User: The target is the 3'-phosphoesterase domain-containing protein of DNA ligase D from Kibdelosporangium.

Target sequence: MVHSCLVNRPAFVLHDHRKPRPHFDLRLEENGVLRSWAVPRGLPQKPGENRLAVEVPDHALDHLTYEDADKSIADIGWWEEHDRNARRMLFTLHGRQDSVRYALIRTSSDWLLRRTKEQG

Starting nanobody, numbered sequentially: EVQLVESGGGLVQPGGSLRLSCAASGFTSPIFAMAWFRQAPGKEREFVAESILSLFTEYGASVVGRFTMSRDDSKNTVYLQMNSLRAEDTAVYYCAANEDVETSGEFDYWGQGTLVTVSS

This is the structural model for those sequences.
Amino acid sequence: MVHSCLVNRPAFVLHDHRKPRPHFDLRLEENGVLRSWAVPRGLPQKPGENRLAVEVPDHALDHLTYEDADKSIADIGWWEEHDRNARRMLFTLHGRQDSVRYALIRTSSDWLLRRTKEQG
Amino acid sequence: EVQLVESGGGLVQPGGSLRLSCAASGFTSPIFAMAWFRQAPGKEREFVAESILSLFTEYGASVVGRFTMSRDDSKNTVYLQMNSLRAEDTAVYYCAANEDVETSGEFDYWGQGTLVTVSS
Repeated sequence: MVHSCLVNRPAFVLHDHRKPRPHFDLRLEENGVLRSWAVPRGLPQKPGENRLAVEVPDHALDHLTYEDADKSIADIGWWEEHDRNARRMLFTLHGRQDSVRYALIRTSSDWLLRRTKEQG
Repeated sequence: EVQLVESGGGLVQPGGSLRLSCAASGFTSPIFAMAWFRQAPGKEREFVAESILSLFTEYGASVVGRFTMSRDDSKNTVYLQMNSLRAEDTAVYYCAANEDVETSGEFDYWGQGTLVTVSS
């Protein structure tokens, strides 16, 4: 069996949605759709911060660049998976300005979006 | 009253091992995160390890591969197995905990610490 050396660069977008209350939607391209989480308080800003994330229905890929009067692109780029099991995924978001490592951790009721303490 | 009590510190030679314990009591809900930090004389407190609901464990770069954090839910106790100890591991080791899911990267509860001395 020959392993491919090609690198897949699946897209991500962080939407800033102003209504009915300010919140963010994190969307990760996977398997032909945008797997999505609402993150009411936005991405964690400091290493070790955790934010609640609520998984919402997948969106079609054309939503990646969608904007309107109440929804804008806060960040966009590609994401890179490092590790995954049934309960969590470790990945990096490569955005417009920065690359930041996160973990999405499935709890019993919701998810947690964590900015990891170790970035490298 | 919430209490975190560390134990297991002592004097050990380089290359040796120690197992630290942190017994938690007084919590009225499941502990969200438990962590180990250390502080050597004249230095800033350093992150060592953190466990999120036993679902995700993260280690500081200086200890990864040598230290292992684990949890005994029946005793409400977390452990830090420290192997391949080095002189630079000499420090007071602190246990810390949070109940809150969304955190700023800081901990609300701290133990009083246990001294580890690695010396030939």

All structures and outcomes here are computed predictions, and none comes from an experiment.

What does Y59R+V101I do to the binder?

Expert: It is predicted to impair binding. In CDR2, R59 loses tyrosine's faint contact with target E118. In CDR3, V101 only grazes target N50 and L112, whereas I101 packs against R88, I105 and R114 and makes a backbone hydrogen bond with R88. These contacts belong to a different pose, so they are not simple additions. The start remains the reference, the design each step builds on.

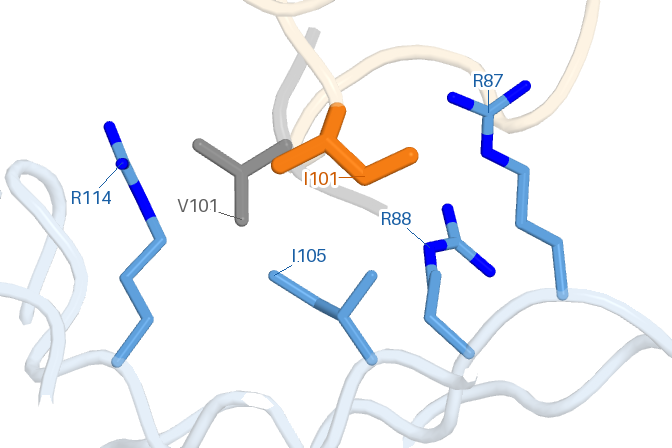
V101I with the old binder laid onto the new pose, old side chain gray, new orange, and target R87, R88, I105 and R114 blue. Here and below, any dashes link polar atoms that lie close in one sampled model; the text goes by what most predictions agree on, which may be fewer bonds.

User: What about S54D+E58N, both in CDR2?

Expert: The predicted effect is strongly negative, and no reliable pose emerges. S54 has no stable contact, but E58 forms a salt bridge with target R114, packs against T116 and K117, and hydrogen-bonds to the backbone of K117 and E118. Shorter, neutral asparagine probably cannot sustain that network, though D54 may also contribute.

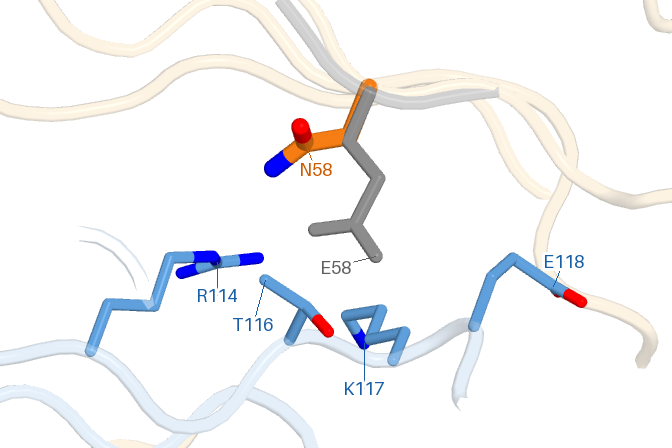
E58N laid onto the earlier pose, with target R114, T116, K117 and E118.

User: And I52L+T103G?

Expert: This step is predicted to improve binding and becomes the reference. In CDR2, I52 only brushes target N50, L112 and R114, while leucine, branching farther from the backbone, packs against R114. In CDR3, G103 gives up threonine's hydrogen bonds with target N50 and R51, keeping only light contact. Binder L55 shifts from target I105 to T107. Better packing may outweigh the lost bonds, but neither edit is isolated.

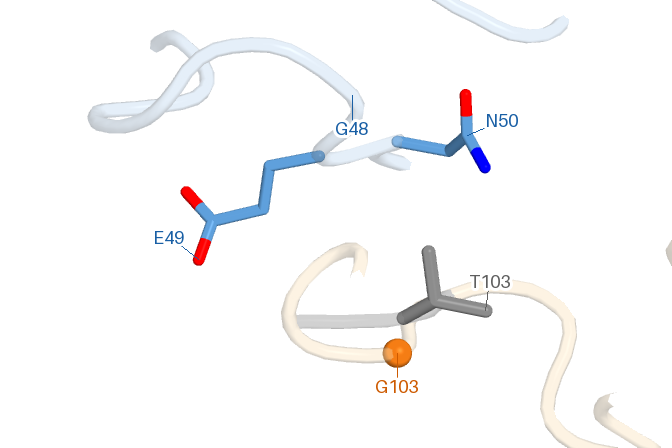
T103G beside target G48, E49 and N50.

User: How does F32N+L52S fare?

Expert: It is predicted to impair binding severely. F32, in CDR1, rests against target L112, whereas N32 just skims N50. S52 retains only a trace of leucine's contact with R114. Binder L53 and V101 move against L112, but apparently cannot make up for two hydrophobic side chains becoming small and polar.

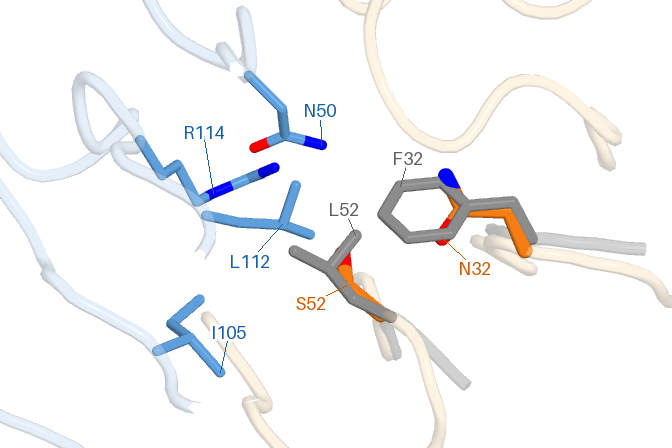
L52S and F32N with target N50, I105, L112 and R114.

User: What happens with L52I+G103P?

Expert: The predicted effect is very negative, and the binder sits differently. I52 leaves target R114 for a glancing contact with R87 and I105, and P103 lies by D83 instead of E49, N50 and R51. Since isoleucine suits the starting pose, rigid proline is the likelier disruptor.

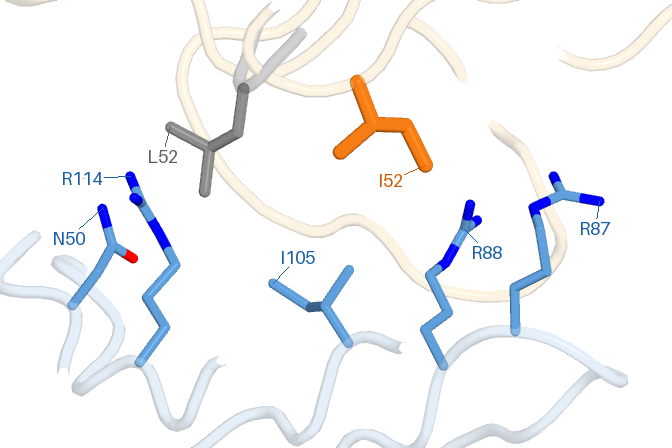
L52I with target N50, R87, R88, I105 and R114.

User: And L52E+F56W?

Expert: This pair is predicted to impair binding greatly, leaving no dependable pose. F56, in CDR2, lies against target R88, L90, A103, I105 and R114, a patch of hydrophobic side chains and arginine stems. Tryptophan may be too bulky there, and E52 puts a charge where leucine packs, even if R114 is close by.

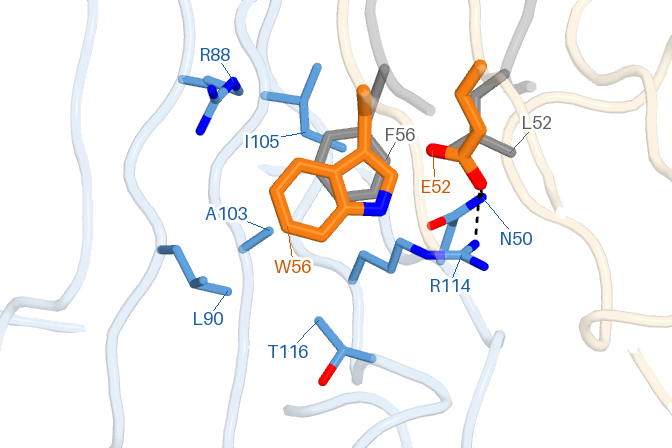
F56W and L52E with target N50, R88, L90, A103, I105, R114 and T116.

User: What does M34Y+S54D do?

Expert: Its predicted effect is strongly negative, again without a credible pose. Neither M34, in CDR1, nor S54 holds a contact with the target, so contacts don't explain this. Position 34 usually faces the nanobody's core, which tyrosine could crowd.

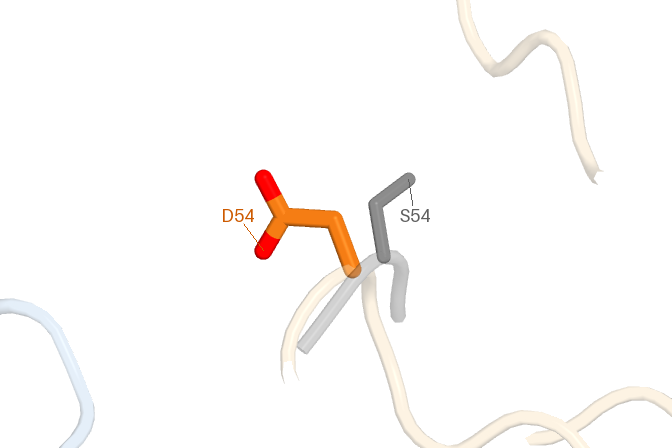
S54D laid onto the earlier pose, with no target residue near enough to draw.

User: How about E58L+S104M?

Expert: A large negative effect is predicted, with no settled pose. Leucine cannot reproduce E58's salt bridge to target R114 or its hydrogen bonds to the target backbone. In CDR3, methionine also adds bulk where S104 merely grazes target K46 and E49.

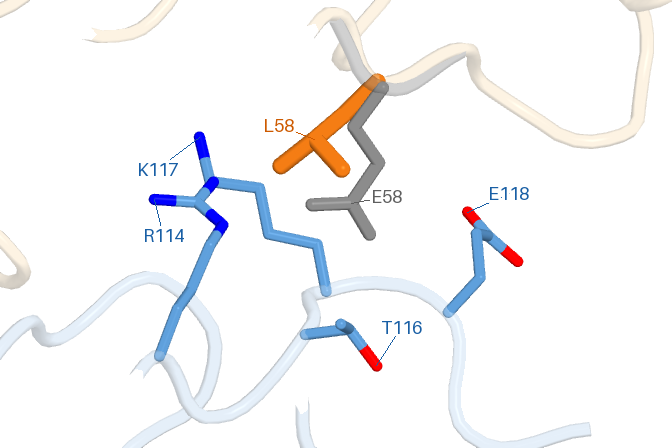
E58L laid onto the earlier pose, with target R114, T116, K117 and E118.

User: And L55R+F56R?

Expert: The step is predicted to impair binding heavily, and no pose is trustworthy. In CDR2, L55 packs against target T107, and F56 covers the patch around I105. Arginines replace that hydrophobic surface with positive charge near target R88 and R114, which plausibly repel them.

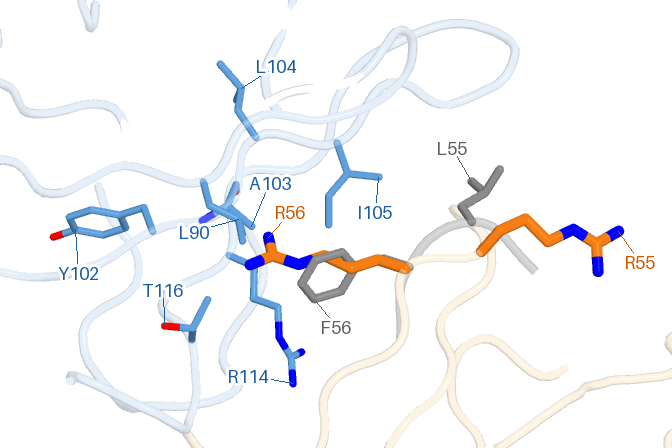
F56R and L55R laid onto the earlier pose, with target L90, A103, I105 and R114 among the residues drawn.

User: What comes of V101P+E106V in CDR3?

Expert: The predicted effect is sharply negative. P101 brushes target N50 and L112 just as valine does, and neither residue at 106 makes a steady contact. The contacts offer no explanation, though proline may strain the loop.

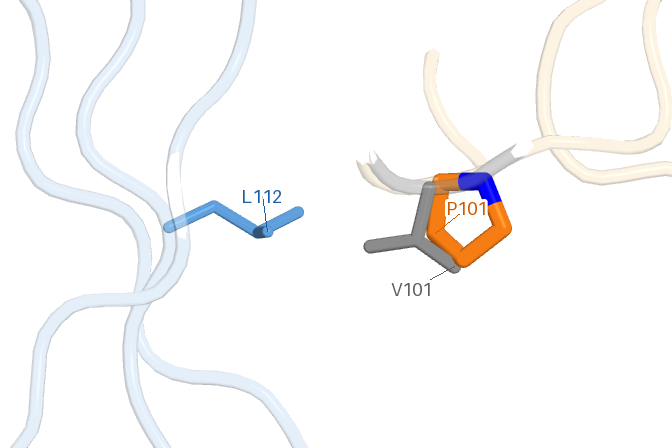
V101P next to target L112.

User: And S104D+G105R, in the same loop?

Expert: These edits are predicted to impair binding badly, with no convincing pose. S104 lightly touches target K46 and E49, and G105 skims G48, E49 and K117. Aspartate could be repelled by E49, and arginine may not fit where glycine sits.

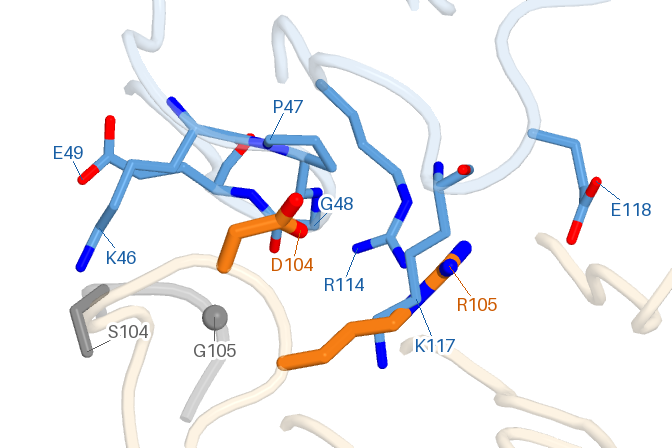
G105R and S104D laid onto the earlier pose, with target K46, P47, G48, E49 and K117 among the residues drawn.

User: What about F32L+F56I?

Expert: The predicted effect is about neutral, so the reference stays. L32 keeps the packing against target L112. I56 holds L90 and I105 but loses the ring's packing with R88, A103 and R114. Neighbours may compensate, as binder L52 reaches target I105 and L55 gains a backbone hydrogen bond with R88. Hydrophobic character seems to matter more here than aromaticity.

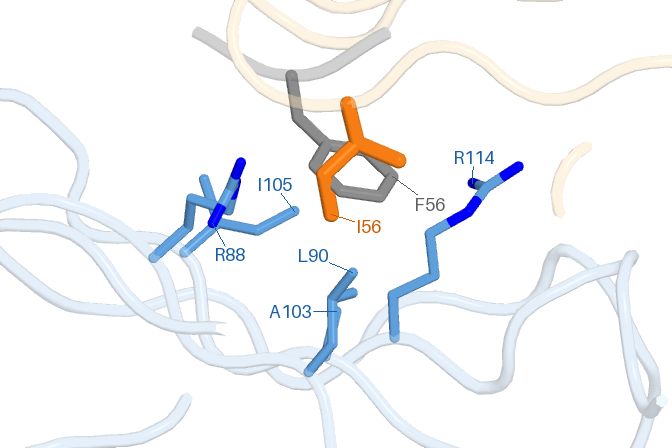
F56I with target R88, L90, A103, I105 and R114.

User: How does F32W+L52Q turn out?

Expert: It is predicted to impair binding substantially, despite new contacts. W32 adds target T107 to L112, and Q52 keeps R114, adds I105 and hydrogen-bonds to N50. However, binder E58 loses its packing with target K117 and its hydrogen bond to the E118 backbone. The local gains may pull this anchor out of place.

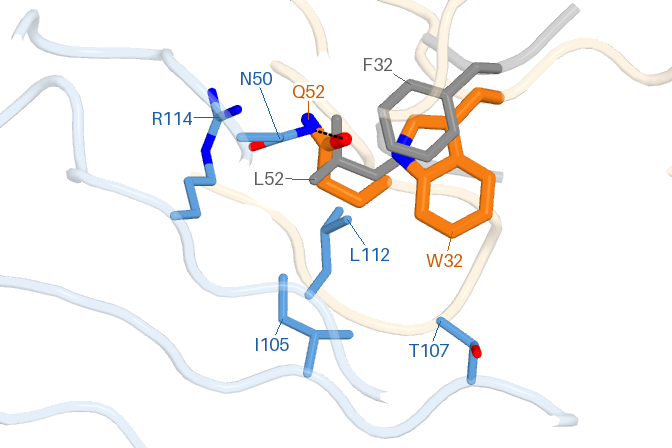
L52Q and F32W with target N50, I105, T107, L112 and R114.

User: And L53G+S54D in CDR2?

Expert: The predicted effect is positive, and this becomes the reference. Position 53 has no stable contact before or after. D54 now just reaches target R87, a complementary charge, and binder V101 packs against target L112. S54D also appears in two unfavorable steps, so its effect may depend on glycine's flexibility next door, or its earlier partners may have caused those losses.

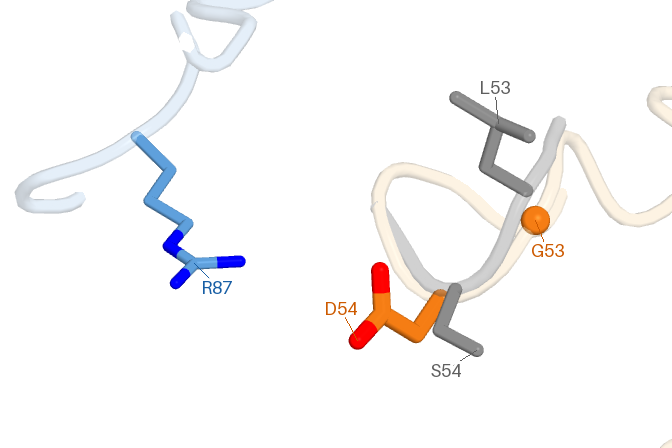
S54D and L53G near target R87.

User: What does L52W+G103P do?

Expert: It is predicted to impair binding severely, and no reliable pose remains. Tryptophan may overfill leucine's place against target R114, while proline again restricts the backbone where G103 skirts target E49, N50 and R51.

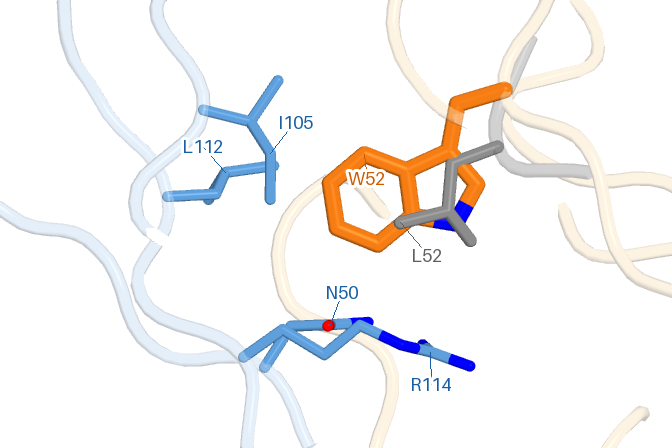
L52W with target N50, I105, L112 and R114.

User: And L52I+F56Y?

Expert: The predicted effect is negative. I52 loosens the packing against target R114 to a graze. Y56 keeps most of phenylalanine's contacts but loses L90, perhaps because its hydroxyl suits that nonpolar spot poorly. Binder G103 gains a backbone hydrogen bond with target N50, but F32 loses its packing with L112 and E102 its salt bridge with R41.

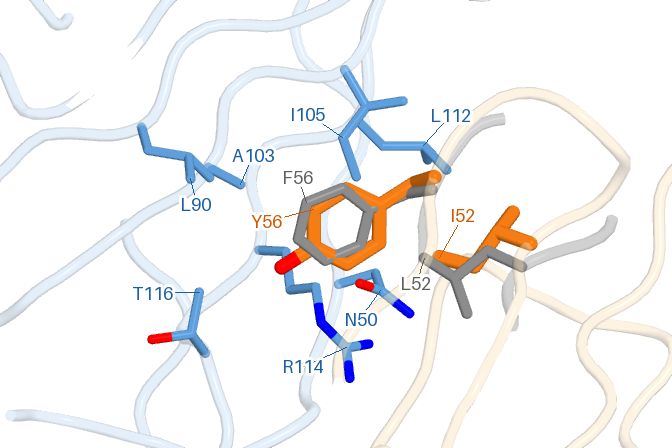
F56Y and L52I with target N50, L90, A103, I105, L112, R114 and T116.

User: What about L55F+G105V?

Expert: This step is predicted to impair binding greatly. Both positions go from faint contact to packing, F55 against target T107 and V105 against K46 and E49. Yet binder F56 loses target L90, and E102 loses its salt bridge with R41. The added bulk seems to displace more useful contacts.

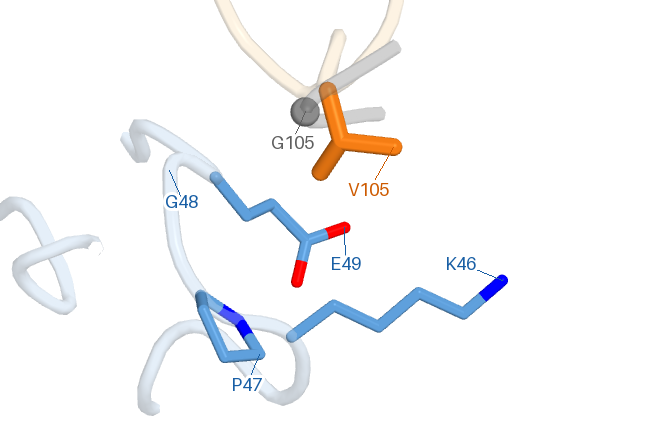
G105V with target K46, P47, G48 and E49.

User: Which design is best overall, and what does this target want?

Expert: The best carries I52L+L53G+S54D+T103G. It is predicted to improve binding greatly over the start, with a confidently modelled interface.

Its sequence is: EVQLVESGGGLVQPGGSLRLSCAASGFTSPIFAMAWFRQAPGKEREFVAESLGDLFTEYGASVVGRFTMSRDDSKNTVYLQMNSLRAEDTAVYYCAANEDVEGSGEFDYWGQGTLVTVSS

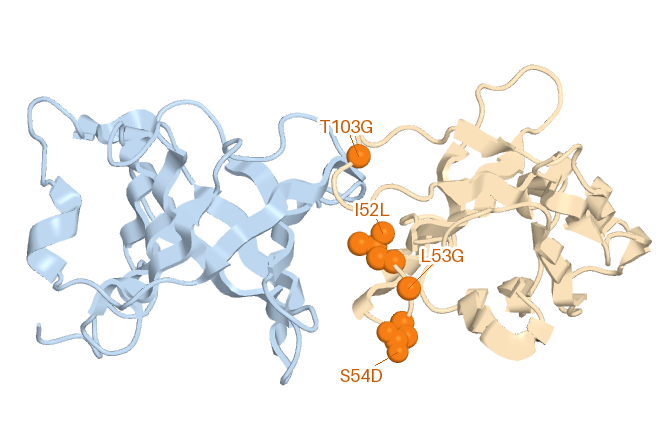
The final complex, target pale blue and binder pale orange, with side chains that differ from the start as orange spheres.

The predictions favor acidic side chains facing the target's basic residues. Binder E50 pairs with target R114 and K117, E58 with R114, E102 with R41, and E106 with K46. E58 and E102 also hydrogen-bond to the target backbone.

They also favor moderately sized hydrophobic side chains: binder F56 on the patch around target L90 and I105, L52 against R114, F32 and V101 against L112, and framework F47 against K117. Leucine at 32 and isoleucine at 56 are tolerated together. Binder positions 53 and 103 to 105 appear to suit small, flexible residues.

Because the edits come in pairs, individual blame is uncertain. Still, the predictions argue against replacing binder E58, arginines at 55 and 56, polar or very bulky residues at 32 and 52, and proline at 101 or 103. New contacts are not favored when they cost the existing ones at E58 or E102.